The target was a helix-turn-helix protein from an unclassified member of the Dolichocephalovirinae.

Target sequence, possibly one domain of the protein: MPRPIDQRVSDHVGAVVAETREKRGLSRAELARGMGISEVAMHHYEKGNRRITVDNLFTLASLLGKPVSHFYKGLEIEGPAALTPAPRAKVKTSA

Starting nanobody, numbered sequentially along the chain: QVQLQESGGGLVQPGGSLRLSCAASGTTSGLEIAGWYRQAPGKERELVASIFPEGSTVYAESVEGRFTISRDNVKNTLYLQMNSLKPEDTAMYYCRDGDTRSWGQGTQVTVSS

Structure prediction before any mutation:
């Protein structure tokens, strides 16, 4: 079973991939073929059921014509809230 | 809105070649993600080839090795070089722009045996 944070990241990135693909007018089959994977595997990436490796994310970003950072928009890095009585810190990456 | 106009279709013998063109007008930014589709009578429109923003290409299995998609960003034109044509390639061929989901009116390719 993946850890809870891994699943949150996988769900978010997969959803952004699906949304971006649809906005760019690509079928799942087309994107999967560009990736060299099956449409079923692409479906699992988009649903967050399968973790996307850094190499595959780079390829997805290239095929979709987006920077890698695009797929993390709206996903914040948070410290452990239950073990950290101080306010949560947020970390930004430079674009 | 992008306007797409296909050309280059015609009647050709098996084993022959054709080059299809699709000119985009009405905007300077079309065809970044784009493709060729075909529809034979009584069948659904099917993907033939696509090209991605970075220049990668994908092909339907039935045409791989025989057809080549390319793009000229200066002329805003998408091409399909069709070699070793077979009777089963007979169809109306359509150009599609991904971002606008626009289709051309099509160009007929007929390969007679």
């Amino acid at each position: 079973m993946p850890r809870p944070i891994d699943q949150r990241v996988s769900d978010h990135v997969g959803a952004v991939v699906a949304e971006t693909r649809e906005k760019r007018g690509l079928s799942r089959a087309e994107l999967a073929r560009g990736m060299g994977i099956s449409e079923v595997a692409m479906h699992h990436y988009e649903k967050g059921n399968r973790r996307i490796t850094v190499d595959n994310l780079f390829t997805l970003a290239s095929l979709l014509g987006k920077p890698v950072s695009h797929f993390y928009k709206g996903l914040e890095i948070e410290g452990p809230a239950a073990l950290t009585p101080a306010p949560r810190a947020k970390v930004k990456t430079s674009a | 809105q992008v306007q797409l106009q296909e050309s280059g279709g015609g009647l050709v013998q098996p084993g022959g070649s054709l080059r299809l063109s699709c000119a985009a007008s009405g905007t300077t930014s079309g065809l970044e993600i784009a493709g060729w589709y075909r529809q034979a009578p009584g069948k659904e429109r099917e993907l033939v080839a696509s090209i991605f923003p970075e220049g990668s290409t994908v092909y339907a299995e039935s045409v791989e090795g025989r057809f080549t998609i390319s793009r000229d960003n200066v002329k805003n034109t998408l091409y399909l070089q069709m070699n070793s044509l077979k009777p089963e390639d007979t169809a109306m061929y359509y150009c599609r722009d991904g971002d606008t989901r626009s289709w051309g009116q099509g160009t007929q390719v007929t390969v007679s045996s």

All structures and effects on binding described here were computed rather than measured.

The first round put serine in place of Thr100, a residue in the nanobody's CDR3 that had no lasting contact with the target. The swap was predicted to be tolerated, with essentially no change, and the starting sequence remained the working design. Serine made no lasting contact either, so the missing methyl group probably mattered little to the interface.

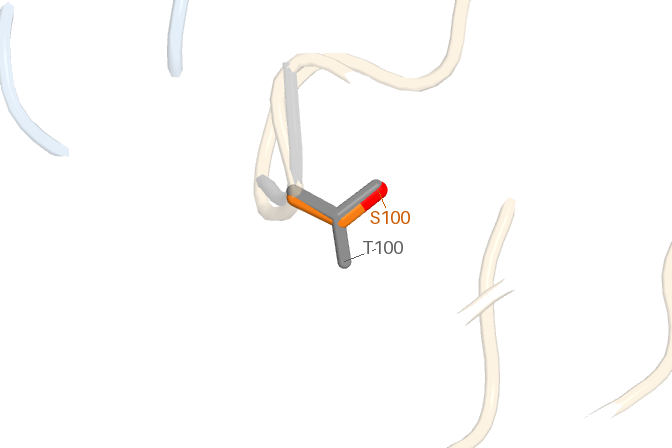
Serine in place of Thr100, with the old side chain gray and the new one orange; target residues, blue in close-ups, are too distant to appear here. The close-ups each come from a single predicted structure, whose polar contacts are dashed; only those that persist from model to model count as bonds in the text.

Round two tried asparagine in place of Phe52, whose ring in CDR2 lay against the target's Leu26, Leu31, Gly34 and Leu63. The result was a large predicted loss, and phenylalanine stayed. The variant could not be placed on the target with confidence. A small polar amide was presumably a poor substitute for an aromatic ring on a patch made mostly of leucines.

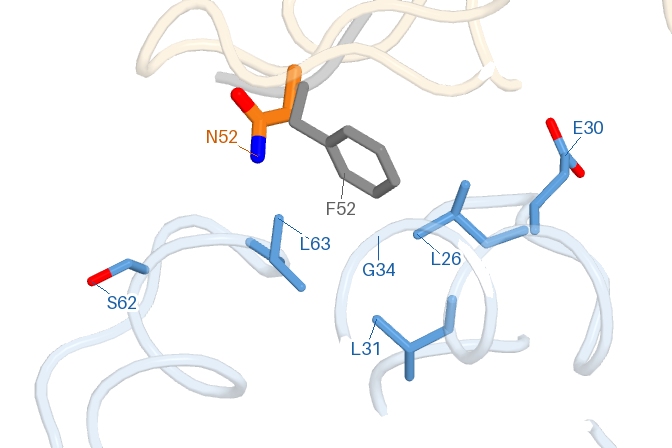
Asparagine in place of Phe52, overlaid on the earlier pose among target Leu26, Glu30, Leu31, Gly34, Ser62 and Leu63.

Next came arginine in place of Ser50, a CDR2 residue hydrogen-bonded to the target's Glu30. This was expected to hurt badly and was set aside. Arginine did form a salt bridge with Glu30, and it rested against both that residue and the target's Leu26. Those contacts do not explain the loss, though the long side chain may have been awkward to fit where serine had sat.

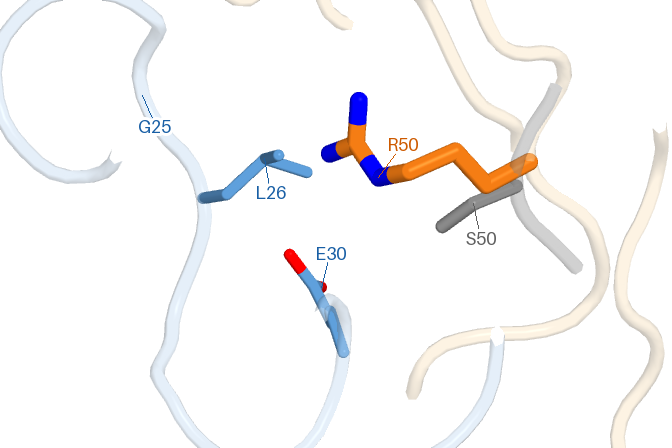
Arginine in place of Ser50, with target Gly25, Leu26 and Glu30.

In round four, lysine stood in place of Arg101, which had reached from CDR3 to hydrogen-bond with the backbone of the target's Glu22. The swap brought a predicted gain and entered the working design. In this model lysine lay against the target's Gly25. The change of contacts offers no clear reason, but a slimmer side chain with the same positive charge may have fitted better where the target's helix gives way to a loop.

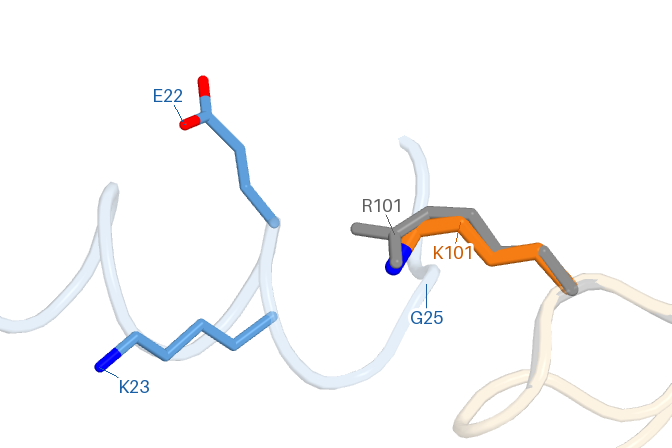
Lysine in place of Arg101, beside target Glu22, Lys23 and Gly25.

The fifth round introduced proline in place of Ser56, a CDR2 residue that only grazed the target's Leu63. It was predicted to be severely damaging and was not kept. Proline settled against Leu63, but the binder's Glu54 lost its own contact with that leucine. Because proline restricts the backbone, it may have reshaped the loop at its neighbour's expense.

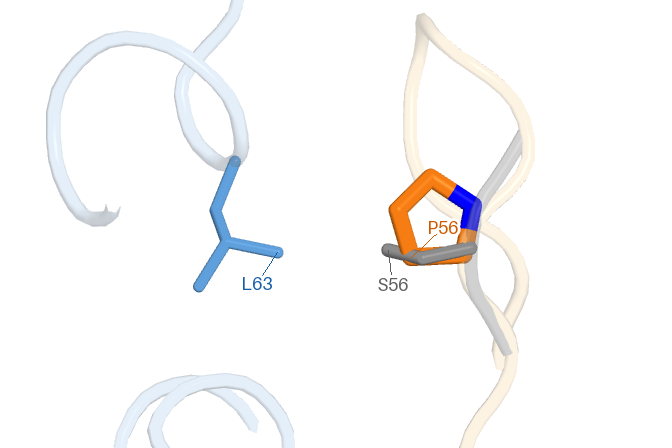
Proline in place of Ser56, next to target Leu63.

Alanine in place of Gly98 followed, at a CDR3 position that brushed the target's Arg24 and Gly25. A large predicted loss left the working design as it was. No reliable arrangement of the complex emerged. There may have been no room for even a methyl group, or the loop may have needed a backbone shape that glycine adopts more easily.

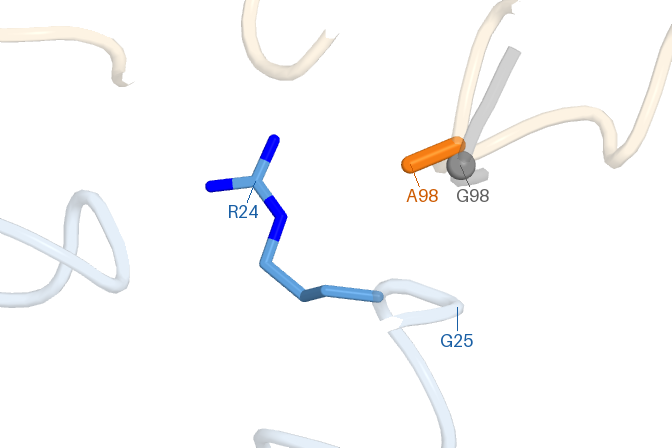
Alanine in place of Gly98, near target Arg24 and Gly25.

Round seven set glutamine in place of Ile33, the CDR1 residue nestled against the target's Arg24 and Leu26. The swap was expected to hurt greatly, so isoleucine was retained. The modelled position of the variant was uncertain. A polar amide was probably ill suited to covering a leucine and the hydrocarbon stem of an arginine.

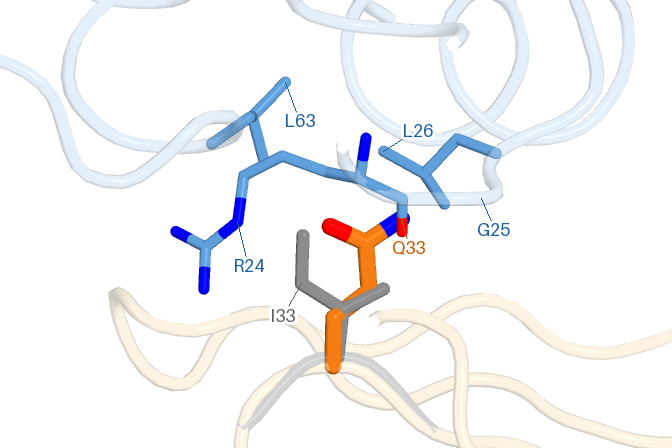
Glutamine in place of Ile33, superimposed on the earlier pose with target Arg24, Gly25, Leu26 and Leu63.

The eighth round put serine in place of Lys101, which in the working design touched the target's Gly25. This was predicted to be highly damaging, and lysine stayed. The variant had no dependable pose from which to read contacts. Serine lacks both the reach and the positive charge shared by lysine and arginine, and either could have mattered.

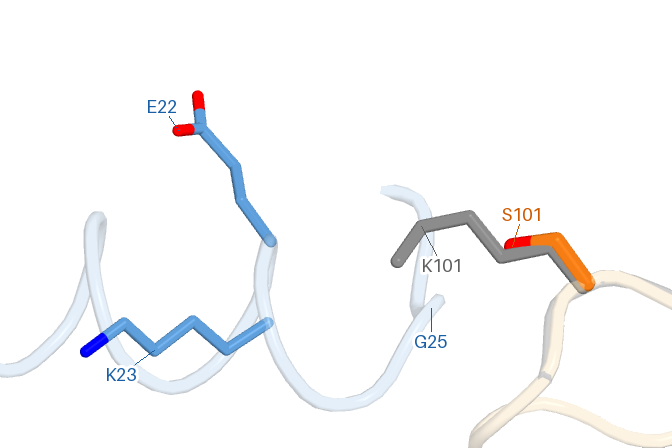
Serine in place of Lys101, laid over the earlier pose beside target Glu22, Lys23 and Gly25.

In round nine, threonine was tried in place of Lys101, again replacing the side chain that lay on the target's Gly25. The predicted loss was large, and the swap was dropped. Here too the complex could not be modelled with confidence. Threonine is bulkier than serine but still short and neutral, which supported the inference that this position needed length, charge or both.

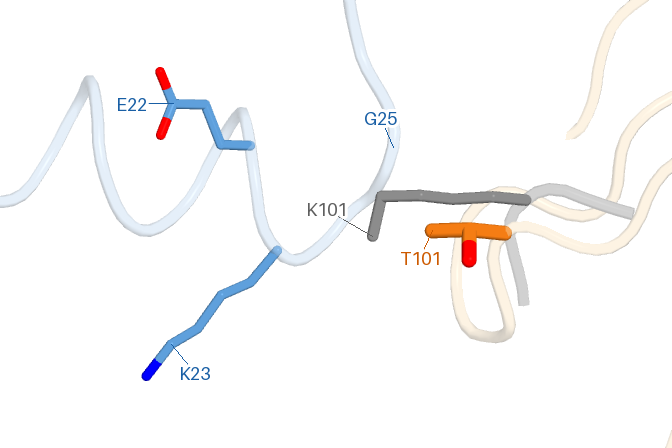
Threonine in place of Lys101, with target Glu22, Lys23 and Gly25.

Round ten turned to CDR2, with leucine in place of Pro53, which sat against the target's Gly65. Leucine was expected to hurt substantially and was not carried forward. It still touched Gly65, and the binder's Phe52 recovered a contact with the target's Leu31 that had lapsed in the working design. These contacts leave the loss unexplained, although leucine may have been too bulky for the site.

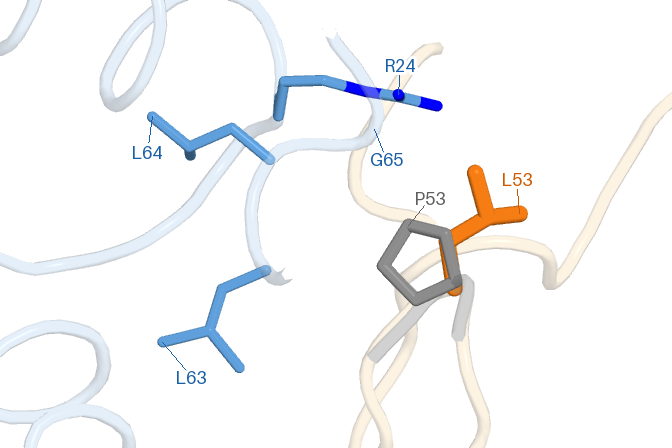
Leucine in place of Pro53, with target Arg24, Leu63, Leu64 and Gly65.

The eleventh swap was arginine in place of Asp99, a CDR3 residue that formed a salt bridge with the target's Arg24. It produced a large predicted loss, and aspartate was kept. No trustworthy pose was found for the variant. Reversing the charge would have removed the salt bridge and brought like charges together, a likely cause of the damage.

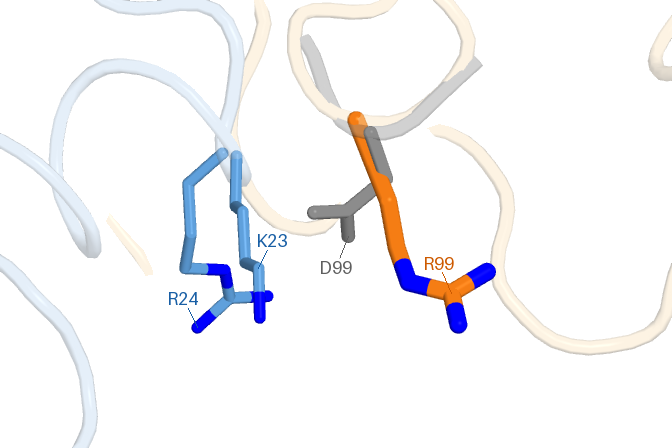
Arginine in place of Asp99, overlaid on the earlier pose near target Lys23 and Arg24.

Round twelve tested alanine in place of Pro53, the neighbour of the target's Gly65. The swap was predicted to be advantageous and joined Lys101 in the working design. The backbone of Ala53 formed a hydrogen bond with the backbone of the target's Leu63. Nearby, the binder's Ile33 gained contact with the target's Leu64, and Phe52 with the target's Glu30 and Leu31. Alanine has the backbone NH that proline lacks, without the bulk of leucine, and it may have let the loop settle more closely on the end of the target's helix.

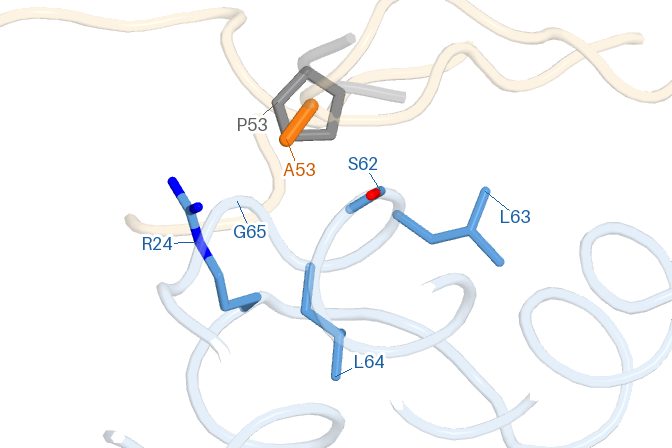
Alanine in place of Pro53, with target Arg24, Ser62, Leu63, Leu64 and Gly65.

Methionine then went in place of Ile33, which by now touched the target's Arg24, Leu26 and Leu64. The outcome was a large predicted loss, so the working design kept isoleucine. Methionine reached the same residues, and the contacts alone give no explanation. Taken with the glutamine result, this suggested that the compact, branched shape of isoleucine mattered and that being nonpolar was not enough.

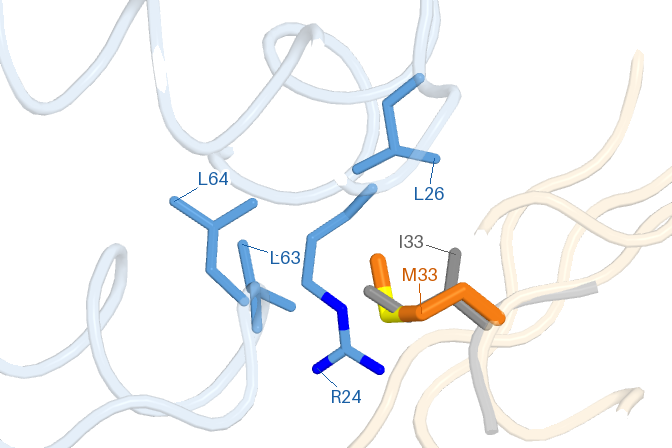
Methionine in place of Ile33, among target Arg24, Leu26, Leu63 and Leu64.

Round fourteen put methionine in place of Phe52, whose ring now spanned the target's Leu26, Glu30, Leu31, Gly34 and Leu63. This was expected to hurt and was not adopted. Methionine held on to Leu26, Glu30 and Leu63 but gave up Leu31 and Gly34, while the binder's Ala53 picked up a contact with the target's Leu64. A flexible nonpolar chain apparently did part of the ring's work, more than asparagine had, but could not cover the whole patch.

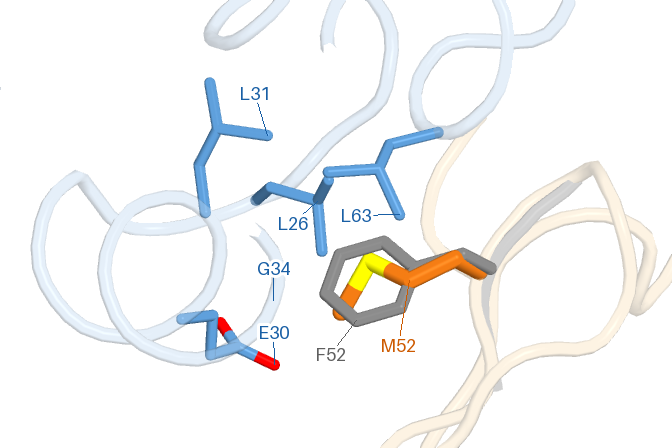
Methionine in place of Phe52, with target Leu26, Glu30, Leu31, Gly34 and Leu63.

The fifteenth round brought asparagine in place of Lys101, which in the current model hydrogen-bonded to the backbone of the target's Glu22, as the original arginine had. It was predicted to be damaging, and lysine remained. Asparagine made no persistent contact with the target. The binder's Gly98 also lost a backbone hydrogen bond to the target's Gly25, although the binder's Arg96 came to rest against that glycine. Like serine and threonine, asparagine probably lacked the reach or charge to engage the carbonyl groups at the end of the helix.

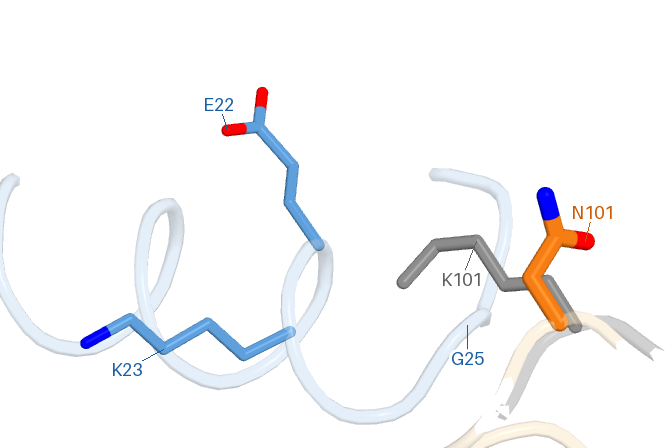
Asparagine in place of Lys101, near target Glu22, Lys23 and Gly25.

In round sixteen, asparagine stood in place of Glu54, a CDR2 residue that leaned on the target's Ser62 and Leu63. The swap was expected to help and was added to the working design. Asn54 preserved those contacts and gained a hydrogen bond between its backbone and that of Ser62. The shorter, uncharged side chain may have allowed the main chains to approach while still covering Leu63.

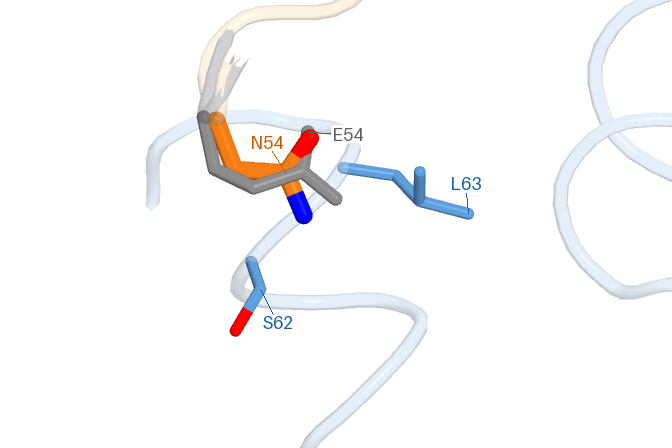
Asparagine in place of Glu54, beside target Ser62 and Leu63.

Round seventeen tried serine in place of Asn54, which touched the target's Ser62 and Leu63 and shared a backbone hydrogen bond with Ser62. A large predicted loss followed, and asparagine stayed. Serine kept the hydrogen bond and the contact with Ser62 but no longer reached Leu63. The backbone bond therefore seemed insufficient by itself. The proline swap at position 56 had also cost residue 54 its contact with Leu63, which hinted that this contact mattered.

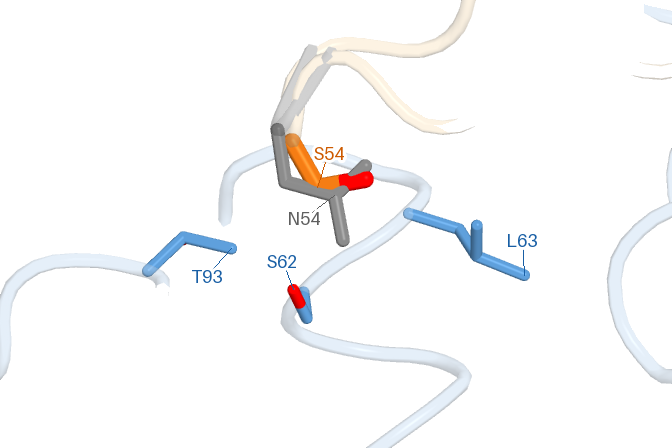
Serine in place of Asn54, with the earlier binder laid onto the new pose beside target Ser62, Leu63 and Thr93.

The best design overall carried alanine in place of Pro53, asparagine in place of Glu54 and lysine in place of Arg101. Together these swaps gave a large predicted gain over the starting nanobody, and the interface was modelled with confidence.

Final sequence: QVQLQESGGGLVQPGGSLRLSCAASGTTSGLEIAGWYRQAPGKERELVASIFANGSTVYAESVEGRFTISRDNVKNTLYLQMNSLKPEDTAMYYCRDGDTKSWGQGTQVTVSS

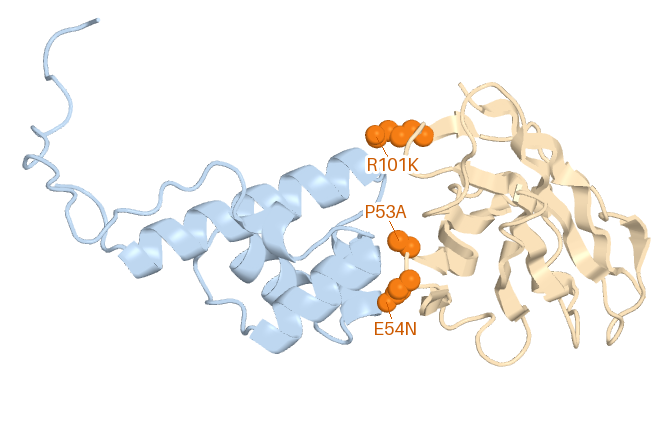
The whole final complex, with the target pale blue, the binder pale orange and the side chains that differ from the start shown as orange spheres.

The predictions favored a binder that covered the target's leucines with well-fitted nonpolar side chains: an aromatic ring at position 52 across Leu26, Leu31 and Leu63, and a branched isoleucine at 33 against Leu26, Leu64 and Arg24. They also favored close backbone pairing with the target's Ser62 and Leu63, obtained with a small alanine at 53 and an asparagine at 54 that still reached Leu63.

Around this patch, the preferred design met the target's Arg24 with acidic side chains at 32 and 99, and the target's Glu30 with hydrogen bonds from Tyr37 and a small Ser50. A long, positively charged residue at 101, with lysine the best of those tried, engaged the backbone of the target's Glu22. The binder's Leu47, Val58 and Arg96 contacted the target's Glu30, Arg33 and Gly25 respectively, but like Glu32 and Tyr37 they were never varied, so their importance remained untested.

The predictions weighed against polar amides or flexible methionine at 33 and 52, bulky residues at 50 and 53, serine at 54, proline at 56, even a methyl group at 98, a reversed charge at 99 and short neutral side chains at 101. An added contact did not ensure a predicted gain, and the favored swaps were all modest reductions in size at positions that already touched the target.